Supplementary note: side-chain swaps in a helical minibinder against a DUF6916 domain protein

A cysteine is the most distinctive residue of this site. It lies on a strand near the end of the target chain, with a phenylalanine next to it in sequence, and the loops around it carry histidine, arginine and aspartate. The target is the DUF6916 domain-containing protein from Roseibium alexandrii, and the binder is a 66-residue helical minibinder.

Target sequence: MTGSDTGPSGQAQEDLDLGAVSAADFQDHITAEFQIVSQHTTHPIELVSAEEKPEYHAGPGIQRTPFVLLFKVSGDFREIAGDGSEAIHKEGFGRLNRLHVTRVVPPTPASEGVFLEVCFT
Starting binder sequence: QDYRRFIVRALLQQNPVDVLKSMTEEQLEELVVNHLKLQGKKKSEYTPAIVKRFVRELRRRLRRLQ

Predicted complex (target, then binder):
């Protein structure tokens, strides 16, 4: 209990440990808006899915079930730098820093727009 | 080249250094292979020779961490 009132939220922008997040942390946020930061610009993105891939579990010493996040870019899009400096964040959720974010083909032939993927093992 | 660097960094970000340092060569190879599979890579993109280059770079970076 930190007692001191730092405002209504208290933890609006927490840096998250990339080794500790799980697919479950994202399940309640499917369809929610996140923000991606690339080369000092910020773009809204929508979380499309958080899918576990247990078939790729890497063995002893690794406790997390591997998972993939898929995002769809909202609005006007500037190309992601792809230099590993990208961050993804959401108010009230937290911030994932220095991600390897990749652009992927849309998940179905009927889907349109720009899709981004982040992989966790 | 740049892809290998990004993958190795992701593995360093997602796993504690002491856990990675305790892994055998085979365990590190499996970790690399599974991450590449997760990224949708085909078997030709993670041959034993390719995987060993990832592990070599990962071990090099681990040795620099104190």
């Amino acid at each position: 209990m930190t007692g001191s009132d730092t405002g209504p939220s208290g933890q609006a922008q927490e840096d998250l440990d990339l080794g500790a997040v799980s697919a479950a942390d994202f399940q309640d946020h499917i369809t929610a808006e996140f923000q991606i930061v690339s080369q000092h610009t910020t773009h809204p993105i929508e979380l499309v899915s958080a899918e576990e891939k247990p078939e790729y579990h890497a063995g002893p010493g690794i406790q997390r079930t591997p998972f993939v996040l898929l995002f769809k870019v909202s609005g006007d899009f500037r190309e992601i730098a792809g230099d590993g400096s990208e961050a993804i964040h959401k108010e009230g959720f937290g911030r994932l820093n220095r991600l390897h974010v990749t652009r992927v083909v849309p998940p179905t032939p009927a889907s349109e727009g720009v899709f981004l993927e982040v992989c966790f093992t | 080249q740049d892809y290998r660097r990004f993958i190795v960094r992701a593995l360093l970000q997602q796993n504690p250094v002491d856990v990675l340092k305790s892994m055998t060569e085979e365990q590190l190879e499996e970790l690399v292979v599974n991450h590449l599979k997760l990224q949708g890579k085909k078997k030709s993109e993670y041959t034993p020779a390719i995987v060993k280059r990832f592990v070599r770079e990962l071990r090099r970076r681990l040795r620099r961490l104190q």

The cysteine is Cys119 of the target. In the starting design, the binder's helix 3 packs Leu38 on it, and on the target's Lys53, Tyr56, Pro66, Val68 and Phe120. The binder's helix 1 runs past the target's Asp83, Gly84, Arg98 and His100. Each variant below is built on the running best, which at first is the starting design. The structures are computed, and the effects on binding, however plausible, are predictions and not measurements.

The first variant takes two swaps, F6N on helix 1 and L38F on helix 3. Against the running best, it is predicted to lose on affinity, and by a wide margin. Before the swaps, the binder's Phe6 packs on the target's Asp83 and His100, while Leu38 fills the nonpolar patch around Cys119. The variant has no reliably modelled pose, so its new contacts cannot be read. One possible reason is size, since Phe is bulkier than the Leu it replaces at 38. The starting design remains the running best.

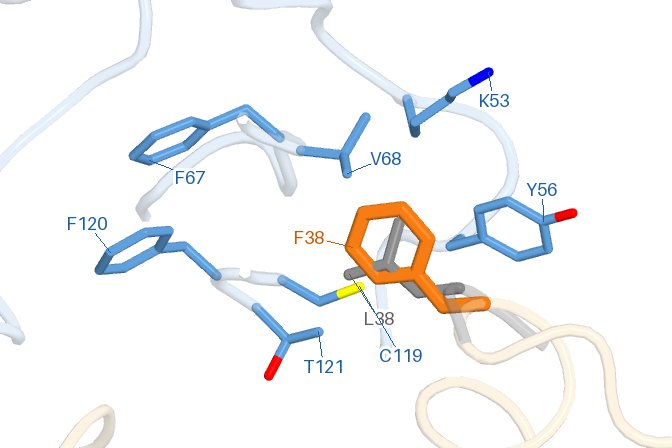
Close-up of L38F, with the old side chain in gray, the new one in orange and target residues including Tyr56, Val68, Cys119 and Phe120 in blue. In every panel, a dashed line is a polar contact in that particular model; the description keeps to bonds found in a majority of the models.

Another variant pairs E30V with Q39F, both on helix 3. Carrying these swaps, the binder is predicted to be a much weaker binder than the running best. Val30 still packs on the target's Ala58, as Glu30 did. Phe39 keeps the contact of Gln39 with the target's Cys119 and adds one with His100. Nearby, the binder's His35 loses Cys119 and Leu38 loses Pro66. The larger Phe may disturb these neighbors, but the contact changes are small beside the size of the drop. The running best is unchanged.

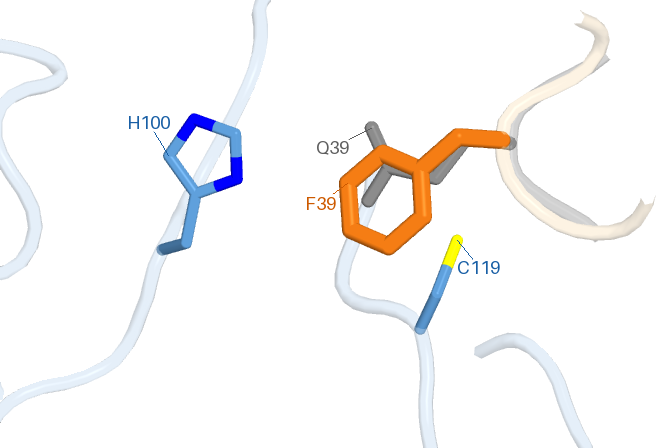
Close-up of Q39F, with the target's His100 and Cys119.

The next variant combines F6L and R9Q on helix 1 with N34A on helix 3. The model suggests that the three together leave affinity for the target higher than before, a plain gain. Leu6 packs on the target's Asp83 and His100 just as Phe6 did. Gln9 keeps the hydrogen bond of Arg9 to the backbone of the target's Gly84, and Ala34 still packs on Tyr56 after giving up hydrogen bonds to the backbone of Tyr56 and His57. The binder's Gln14 also loses its packing on Leu18 and a hydrogen bond to Arg64. The gain may owe something to removing a positive charge close to the target's Arg98, though no variant isolates that swap. All three swaps are carried forward in the new running best.

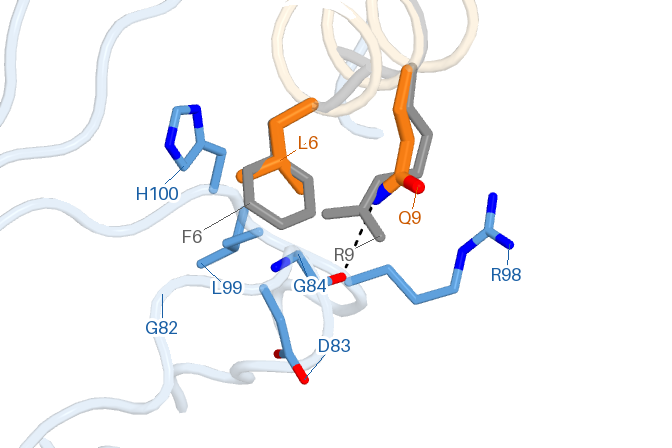
Close-up of F6L and R9Q, with target residues including Asp83, Gly84, Arg98 and His100.

A further variant brings L11K on helix 1 together with E30A and Q39K on helix 3. The predicted affinity conferred by these swaps trails that of the running best by a wide margin. Leu11 only grazes the target's Thr121, and Glu30 has a similarly slight touch on Ala58, while Gln39 packs on Cys119. The variant is not placed with confidence, so what replaces these contacts is unknown. Exchanging nonpolar Leu11 for a charged Lys may be part of the cost, but the three swaps cannot be separated. The running best stays in place.

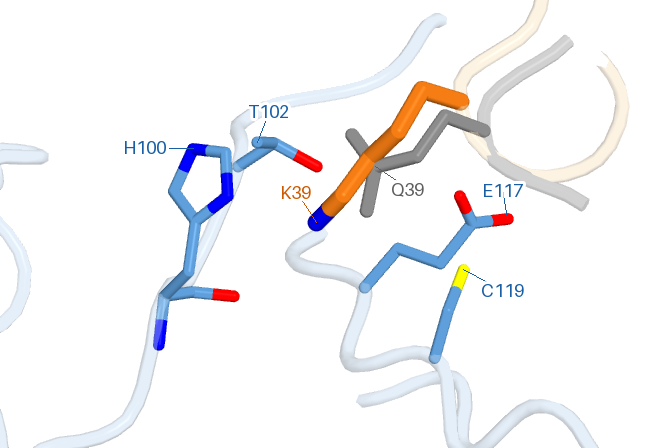
Close-up of Q39K, with the variant laid onto the earlier design's pose and the target's His100, Thr102, Glu117 and Cys119 shown.

Here the swaps are D2R, at the start of helix 1, and L38I on helix 3. Flag on D2R with L38I: a predicted affinity gain, and a plain one. Asp2 has no lasting contact with the target, whereas Arg2 hydrogen-bonds to the backbone of Ala81 and Gly82 and packs on Asp83. Ile38 keeps the target contacts of Leu38 and adds Phe67 and Thr121. On helix 1, the binder's Gln9 and Gln13 gain hydrogen bonds to the backbone of Arg98 and Asn97, and Gln14 regains Leu18 but gives up one hydrogen bond to Thr121. On helix 3, Leu31 loses Ala58 and Ala34 loses Tyr56. The wider nonpolar contact of Ile38 probably helps, although the pair was tried only together. Both swaps join the running best.

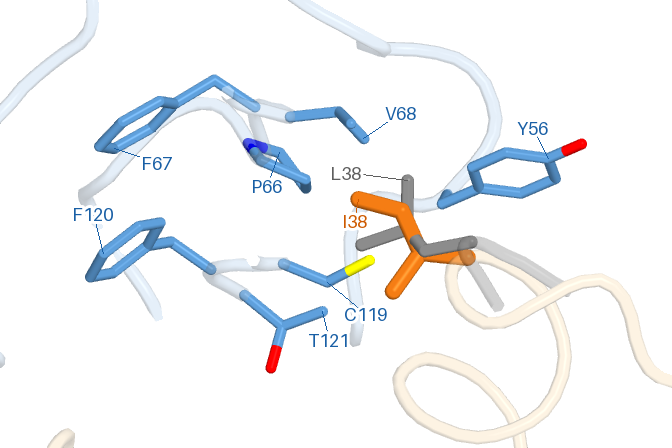
Close-up of L38I, with target residues including Pro66, Phe67, Val68, Cys119 and Thr121.

One variant carries N15S in a loop, plus Q27D and K37M on helix 3. Against the running best, it is predicted to lose heavily on affinity. Asn15 and Gln27 have only marginal contact with the target's Ile62 and Pro60, respectively, and Lys37 packs on Tyr56. The modelled pose of the variant is too uncertain to show what follows. The known contacts do not account for so large a loss, and the running best is kept.

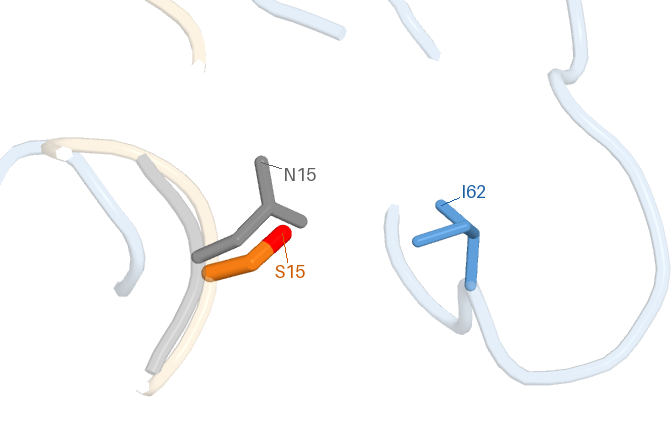
Close-up of N15S, with the variant laid onto the earlier design's pose and the target's Ile62 shown.

This variant joins Q27M to I38K, both on helix 3. Carrying them, the binder is predicted to be a far weaker binder than the running best. Gln27 makes only slight contact with the target's Pro60. Ile38 is a central residue, packed on Lys53, Tyr56, Pro66, Phe67, Val68, Cys119 and Thr121. No trustworthy pose emerges for the variant. The likely problem is the charge of Lys38, which suits neither the nonpolar surroundings nor the target's own Lys53. The running best does not change.

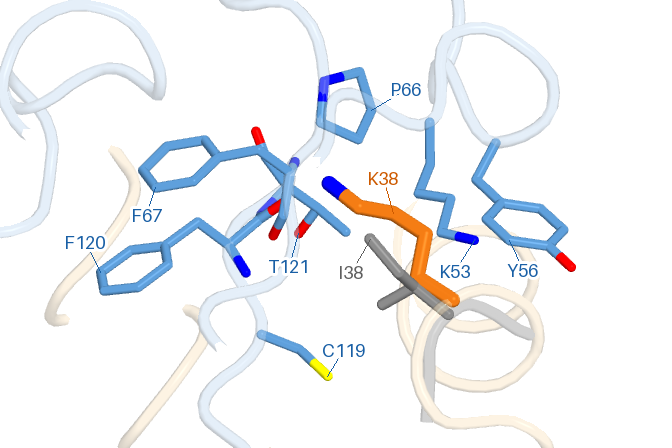
Close-up of I38K, with the variant laid onto the earlier design's pose and target residues including Lys53, Tyr56, Pro66, Phe67 and Cys119 shown.

Two swaps, Y3S on helix 1 and L31E on helix 3, make up another variant. The model suggests that they leave affinity for the target much lower than before. Tyr3 packs on the target's His100, and Leu31 packs on Ile62. The model cannot settle on a pose once both are replaced. Charged Glu31 is a poor match for nonpolar Ile62, which may explain part of the loss, but Ser3 also gives up the aromatic ring. The earlier design is retained.

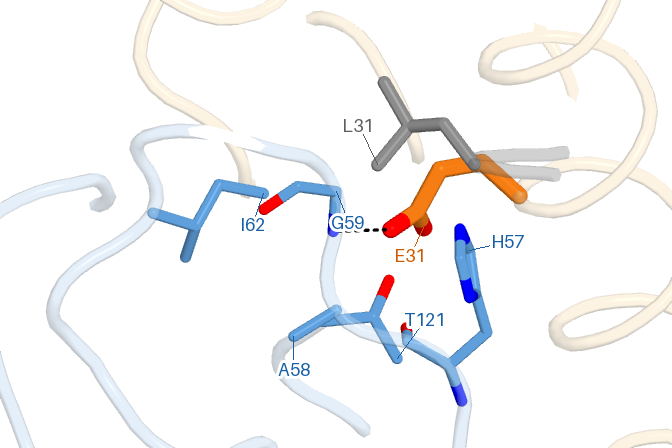
Close-up of L31E, with target residues including Ala58, Ile62 and Thr121.

Helix 3 alone is altered in the variant with L31Y, A34T and H35F. The predicted affinity conferred by these swaps falls far short of that of the running best. Leu31 packs on the target's Ile62, Ala34 on Ala58, and His35 both packs on Thr121 and hydrogen-bonds to it. The new arrangement cannot be read with confidence. Each swap brings in a larger side chain, and the added bulk may not fit along this helix. The running best stands.

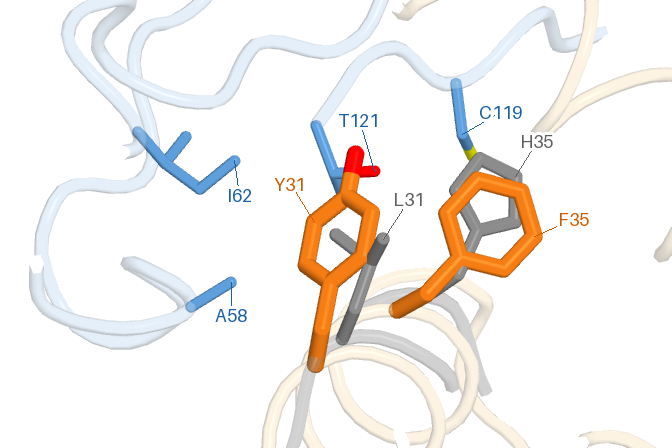
Close-up of L31Y and H35F, with the variant laid onto the earlier design's pose and the target's Ala58, Ile62, Cys119 and Thr121 shown.

Next come L11T on helix 1 and K37L on helix 3. Flag on L11T with K37L: a predicted affinity loss, and a large one. Thr11 drops the slight contact of Leu11 with the target's Thr121, while Leu37 packs on Tyr56 just as Lys37 did. Elsewhere, the binder's Gln13 loses its hydrogen bond to the backbone of Asn97, Gln14 now reaches Arg64 through its own backbone and not its side chain, and Leu31 gains Ala58. These modest shifts do not explain the size of the loss. Neither swap is kept.

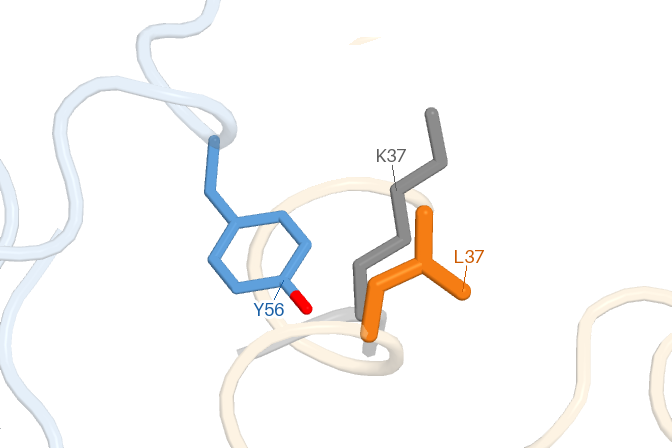
Close-up of K37L, with the target's Tyr56.

Another variant holds R2E and L11E on helix 1 and A34L on helix 3. Against the running best, it is predicted to lose on affinity by a large margin. Arg2 hydrogen-bonds to the backbone of the target's Ala81 and Gly82 and packs on Asp83, Leu11 only skims Thr121, and Ala34 packs on Ala58. The variant's pose is unresolved. Leu is much larger than the Ala it replaces at 34, which may be one cause among the three. The running best is untouched.

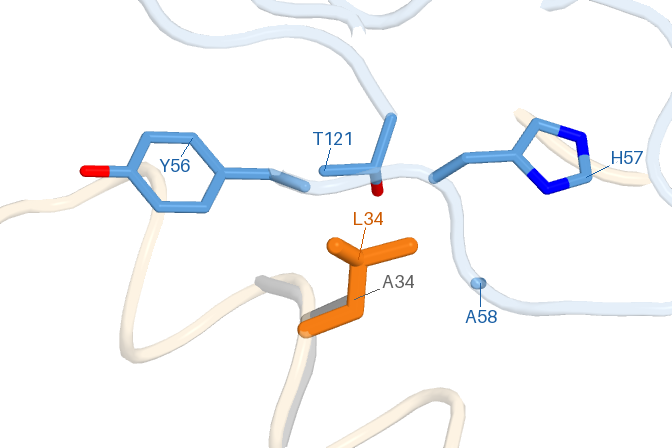
Close-up of A34L, with the variant laid onto the earlier design's pose and the target's Tyr56, His57, Ala58 and Thr121 shown.

Helix 1 takes all the swaps in the variant with R2H, Q9S and Q13W. Carrying them, the binder is predicted to be a much weaker binder than the running best. His2 makes no lasting contact. Gln9 hydrogen-bonds to the target's Arg98 and to the backbone of Gly84 and Arg98, but Ser9 merely brushes His100. Gln13 packs on Leu18 and Arg98 and hydrogen-bonds to the backbone of Asn97 and Arg98, whereas Trp13 packs only on His100. The binder's Gln14 also loses Leu18 and Arg64, and Ile38 loses Phe67. The missing polar contacts probably matter. The running best is retained.

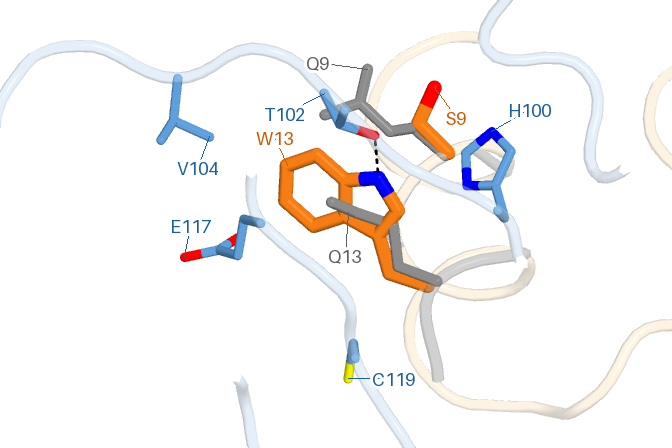
Close-up of Q13W and Q9S, with the old binder laid onto the new pose and target residues including His100, Thr102, Glu117 and Cys119 shown.

A different pairing sets Y3R on helix 1 beside A34V on helix 3. The model suggests that it leaves affinity for the target far lower than before. Arg3 loses the packing of Tyr3 on the target's His100. Val34 trades Ala58 for Tyr56 and Thr121. The binder's Gln39 gains a hydrogen bond to His100, but Leu31 loses Ile62, and Ile38 loses Lys53 and Phe67. The extra bulk of Val34 may disturb its helix 3 neighbors, though Y3R could equally be to blame. Neither swap is carried forward.

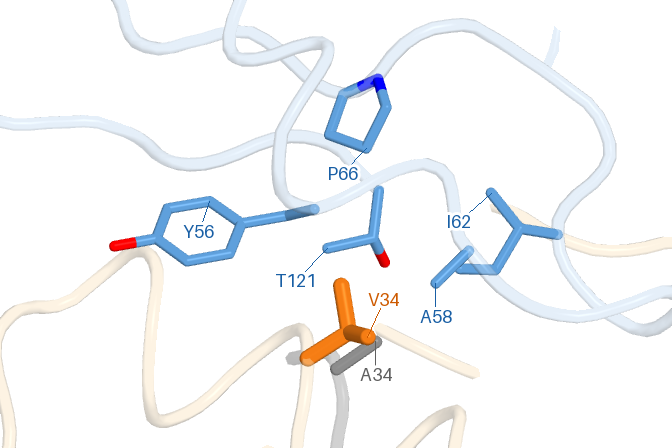
Close-up of A34V, with target residues including Tyr56, Ala58, Ile62 and Thr121.

The variant with L6E and Q13R adds two charges to helix 1. Its predicted affinity trails that of the running best by a wide margin. Glu6 still packs on the target's Asp83 and His100. Arg13 packs on Arg98 and hydrogen-bonds to the backbone of Gly84 and Arg98, but loses Leu18 and Asn97. The binder's Arg2 no longer packs on Asp83, and Gln9 loses its hydrogen bonds to the backbone of Gly84 and Arg98. A likely reason is like charge, with Glu6 against Asp83 and Arg13 close to Arg98. The running best remains.

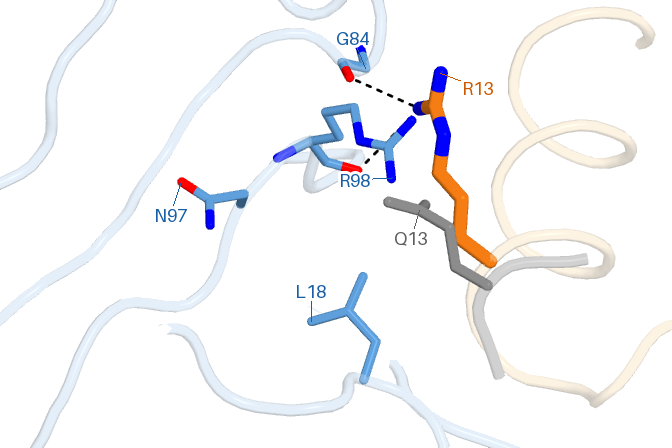
Close-up of Q13R, with the target's Leu18, Gly84, Asn97 and Arg98.

Three swaps meet in another variant, Y3V and I7A on helix 1 and M23Q in a loop. Flag on Y3V, I7A and M23Q: a predicted affinity loss, again large. Val3 no longer holds the target's His100, and Ala7 drops the faint contact Ile7 had there. Met23 packs on Ile62, but Gln23 has only a light touch on Gly61. The binder's Leu31 gains Ala58 while His35 loses its packing on Thr121. The shared loss of nonpolar contact is a reasonable explanation. The running best is unaltered.

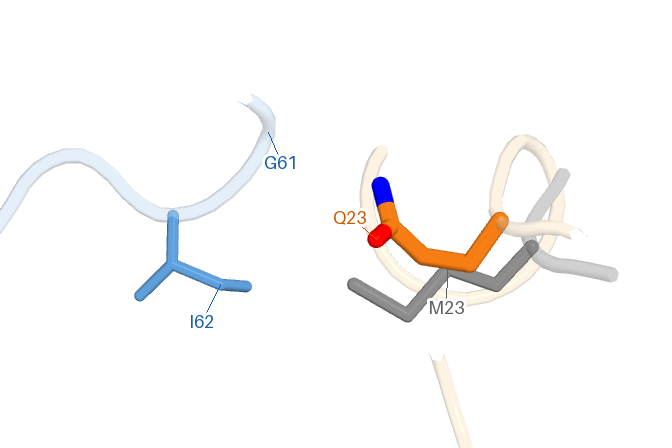
Close-up of M23Q, with the target's Gly61 and Ile62.

On helix 1, R2M and Q14R form the next pair. Against the running best, this variant is predicted to lose on affinity, and heavily. Arg2 holds the loop at the target's Ala81, Gly82 and Asp83. Gln14 packs on Leu18 and Phe120, hydrogen-bonds to Arg64, and also hydrogen-bonds to the backbone of Cys119 and Thr121. The variant gives no dependable pose. Arg14 would bring a positive charge toward the target's Arg64, a probable source of trouble. The previous design is kept.

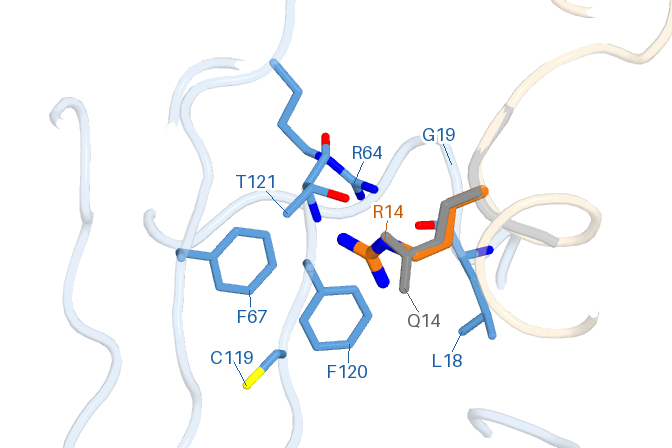
Close-up of Q14R, with the variant laid onto the earlier design's pose and target residues including Leu18, Arg64, Cys119 and Phe120 shown.

R2D on helix 1 and L31M on helix 3 are tried together. Carrying them, the binder is predicted to be no different a binder from the running best. Asp2 has no steady contact with the target, so the interactions of Arg2 with Ala81, Gly82 and Asp83 are gone, but the binder's Arg5 gains a hydrogen bond to the backbone of Asp83. Met31 packs on Ile62 as Leu31 did, as might be expected of another flexible, nonpolar side chain. With no gain predicted, the running best keeps Arg2 and Leu31.

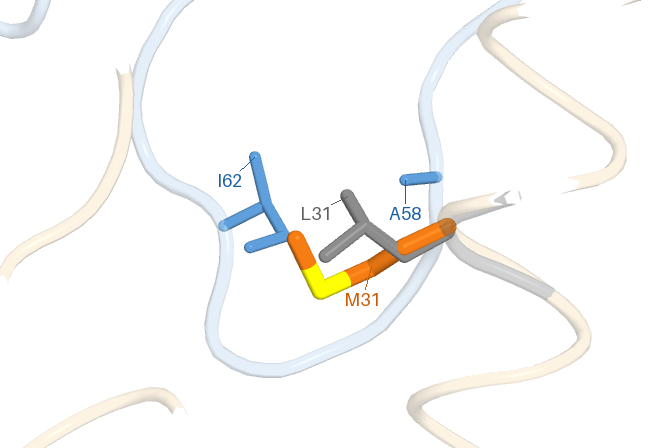
Close-up of L31M, with the target's Ala58 and Ile62.

A variant with Y3L on helix 1 and E30D on helix 3 is also compared. The model suggests that the pair leaves affinity for the target much lower than before. Tyr3 packs on the target's His100, while Glu30 barely meets Ala58. No pose of the variant is firm enough to interpret. Leu3 is nonpolar but lacks the aromatic ring of Tyr, which may be what His100 favors. The running best is again unchanged.

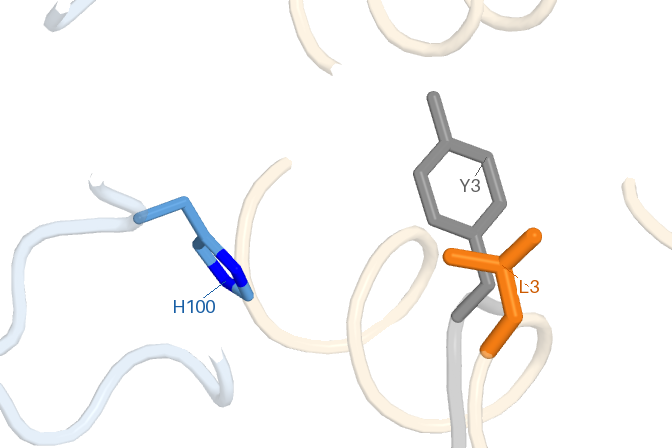
Close-up of Y3L, with the target's His100.

With all variants compared, the overall best is the design carrying F6L, R9Q, N34A, D2R and L38I. It is predicted to bind far more strongly than the starting design, through a confidently modelled interface.

Final binder sequence: QRYRRLIVQALLQQNPVDVLKSMTEEQLEELVVAHLKIQGKKKSEYTPAIVKRFVRELRRRLRRLQ

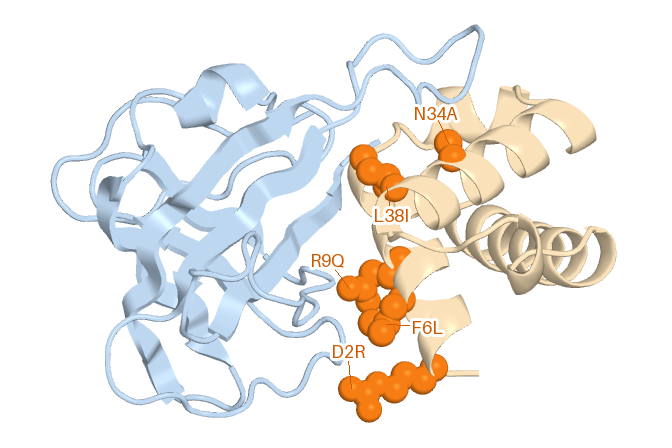
The whole final complex, with the target in pale blue, the binder in pale orange and the side chains that differ from the start as orange spheres.

The predictions favor a binder that meets this target with two helices of different character. On helix 3, position 38 wants a nonpolar, aliphatic side chain against the target's Tyr56, Pro66, Phe67, Val68 and Cys119. Ile is in the best design, while Phe and Lys appear only in losing variants. Position 34 seems to want something small, since Ala came in with a gain and Thr, Val and Leu all came with losses. Position 31 wants a flexible nonpolar residue facing Ile62, and Leu and Met look interchangeable there. His35, by Thr121, and Gln39, by Cys119, are best left alone on present evidence.

Helix 1 wants neutral, polar side chains at 9, 13 and 14, where Gln reaches the backbone of Gly84, Asn97, Arg98, Cys119 and Thr121. Position 6 favors nonpolar Leu beside Asp83 and His100. Tyr3 appears important for His100, as every replacement tried fell in a losing variant. Arg2 makes attractive contacts, yet a variant with Asp there is predicted to do as well, so its value is uncertain. Leu11 hardly meets the target, but its replacements also came only with losses.

What to avoid is added positive charge near the target's Arg64 and Arg98, negative charge beside Asp83 at position 6, charge in the pocket around Cys119, and bulk at position 34. Most of these swaps were tried in company, so each lesson is a lead to test singly and not a settled rule.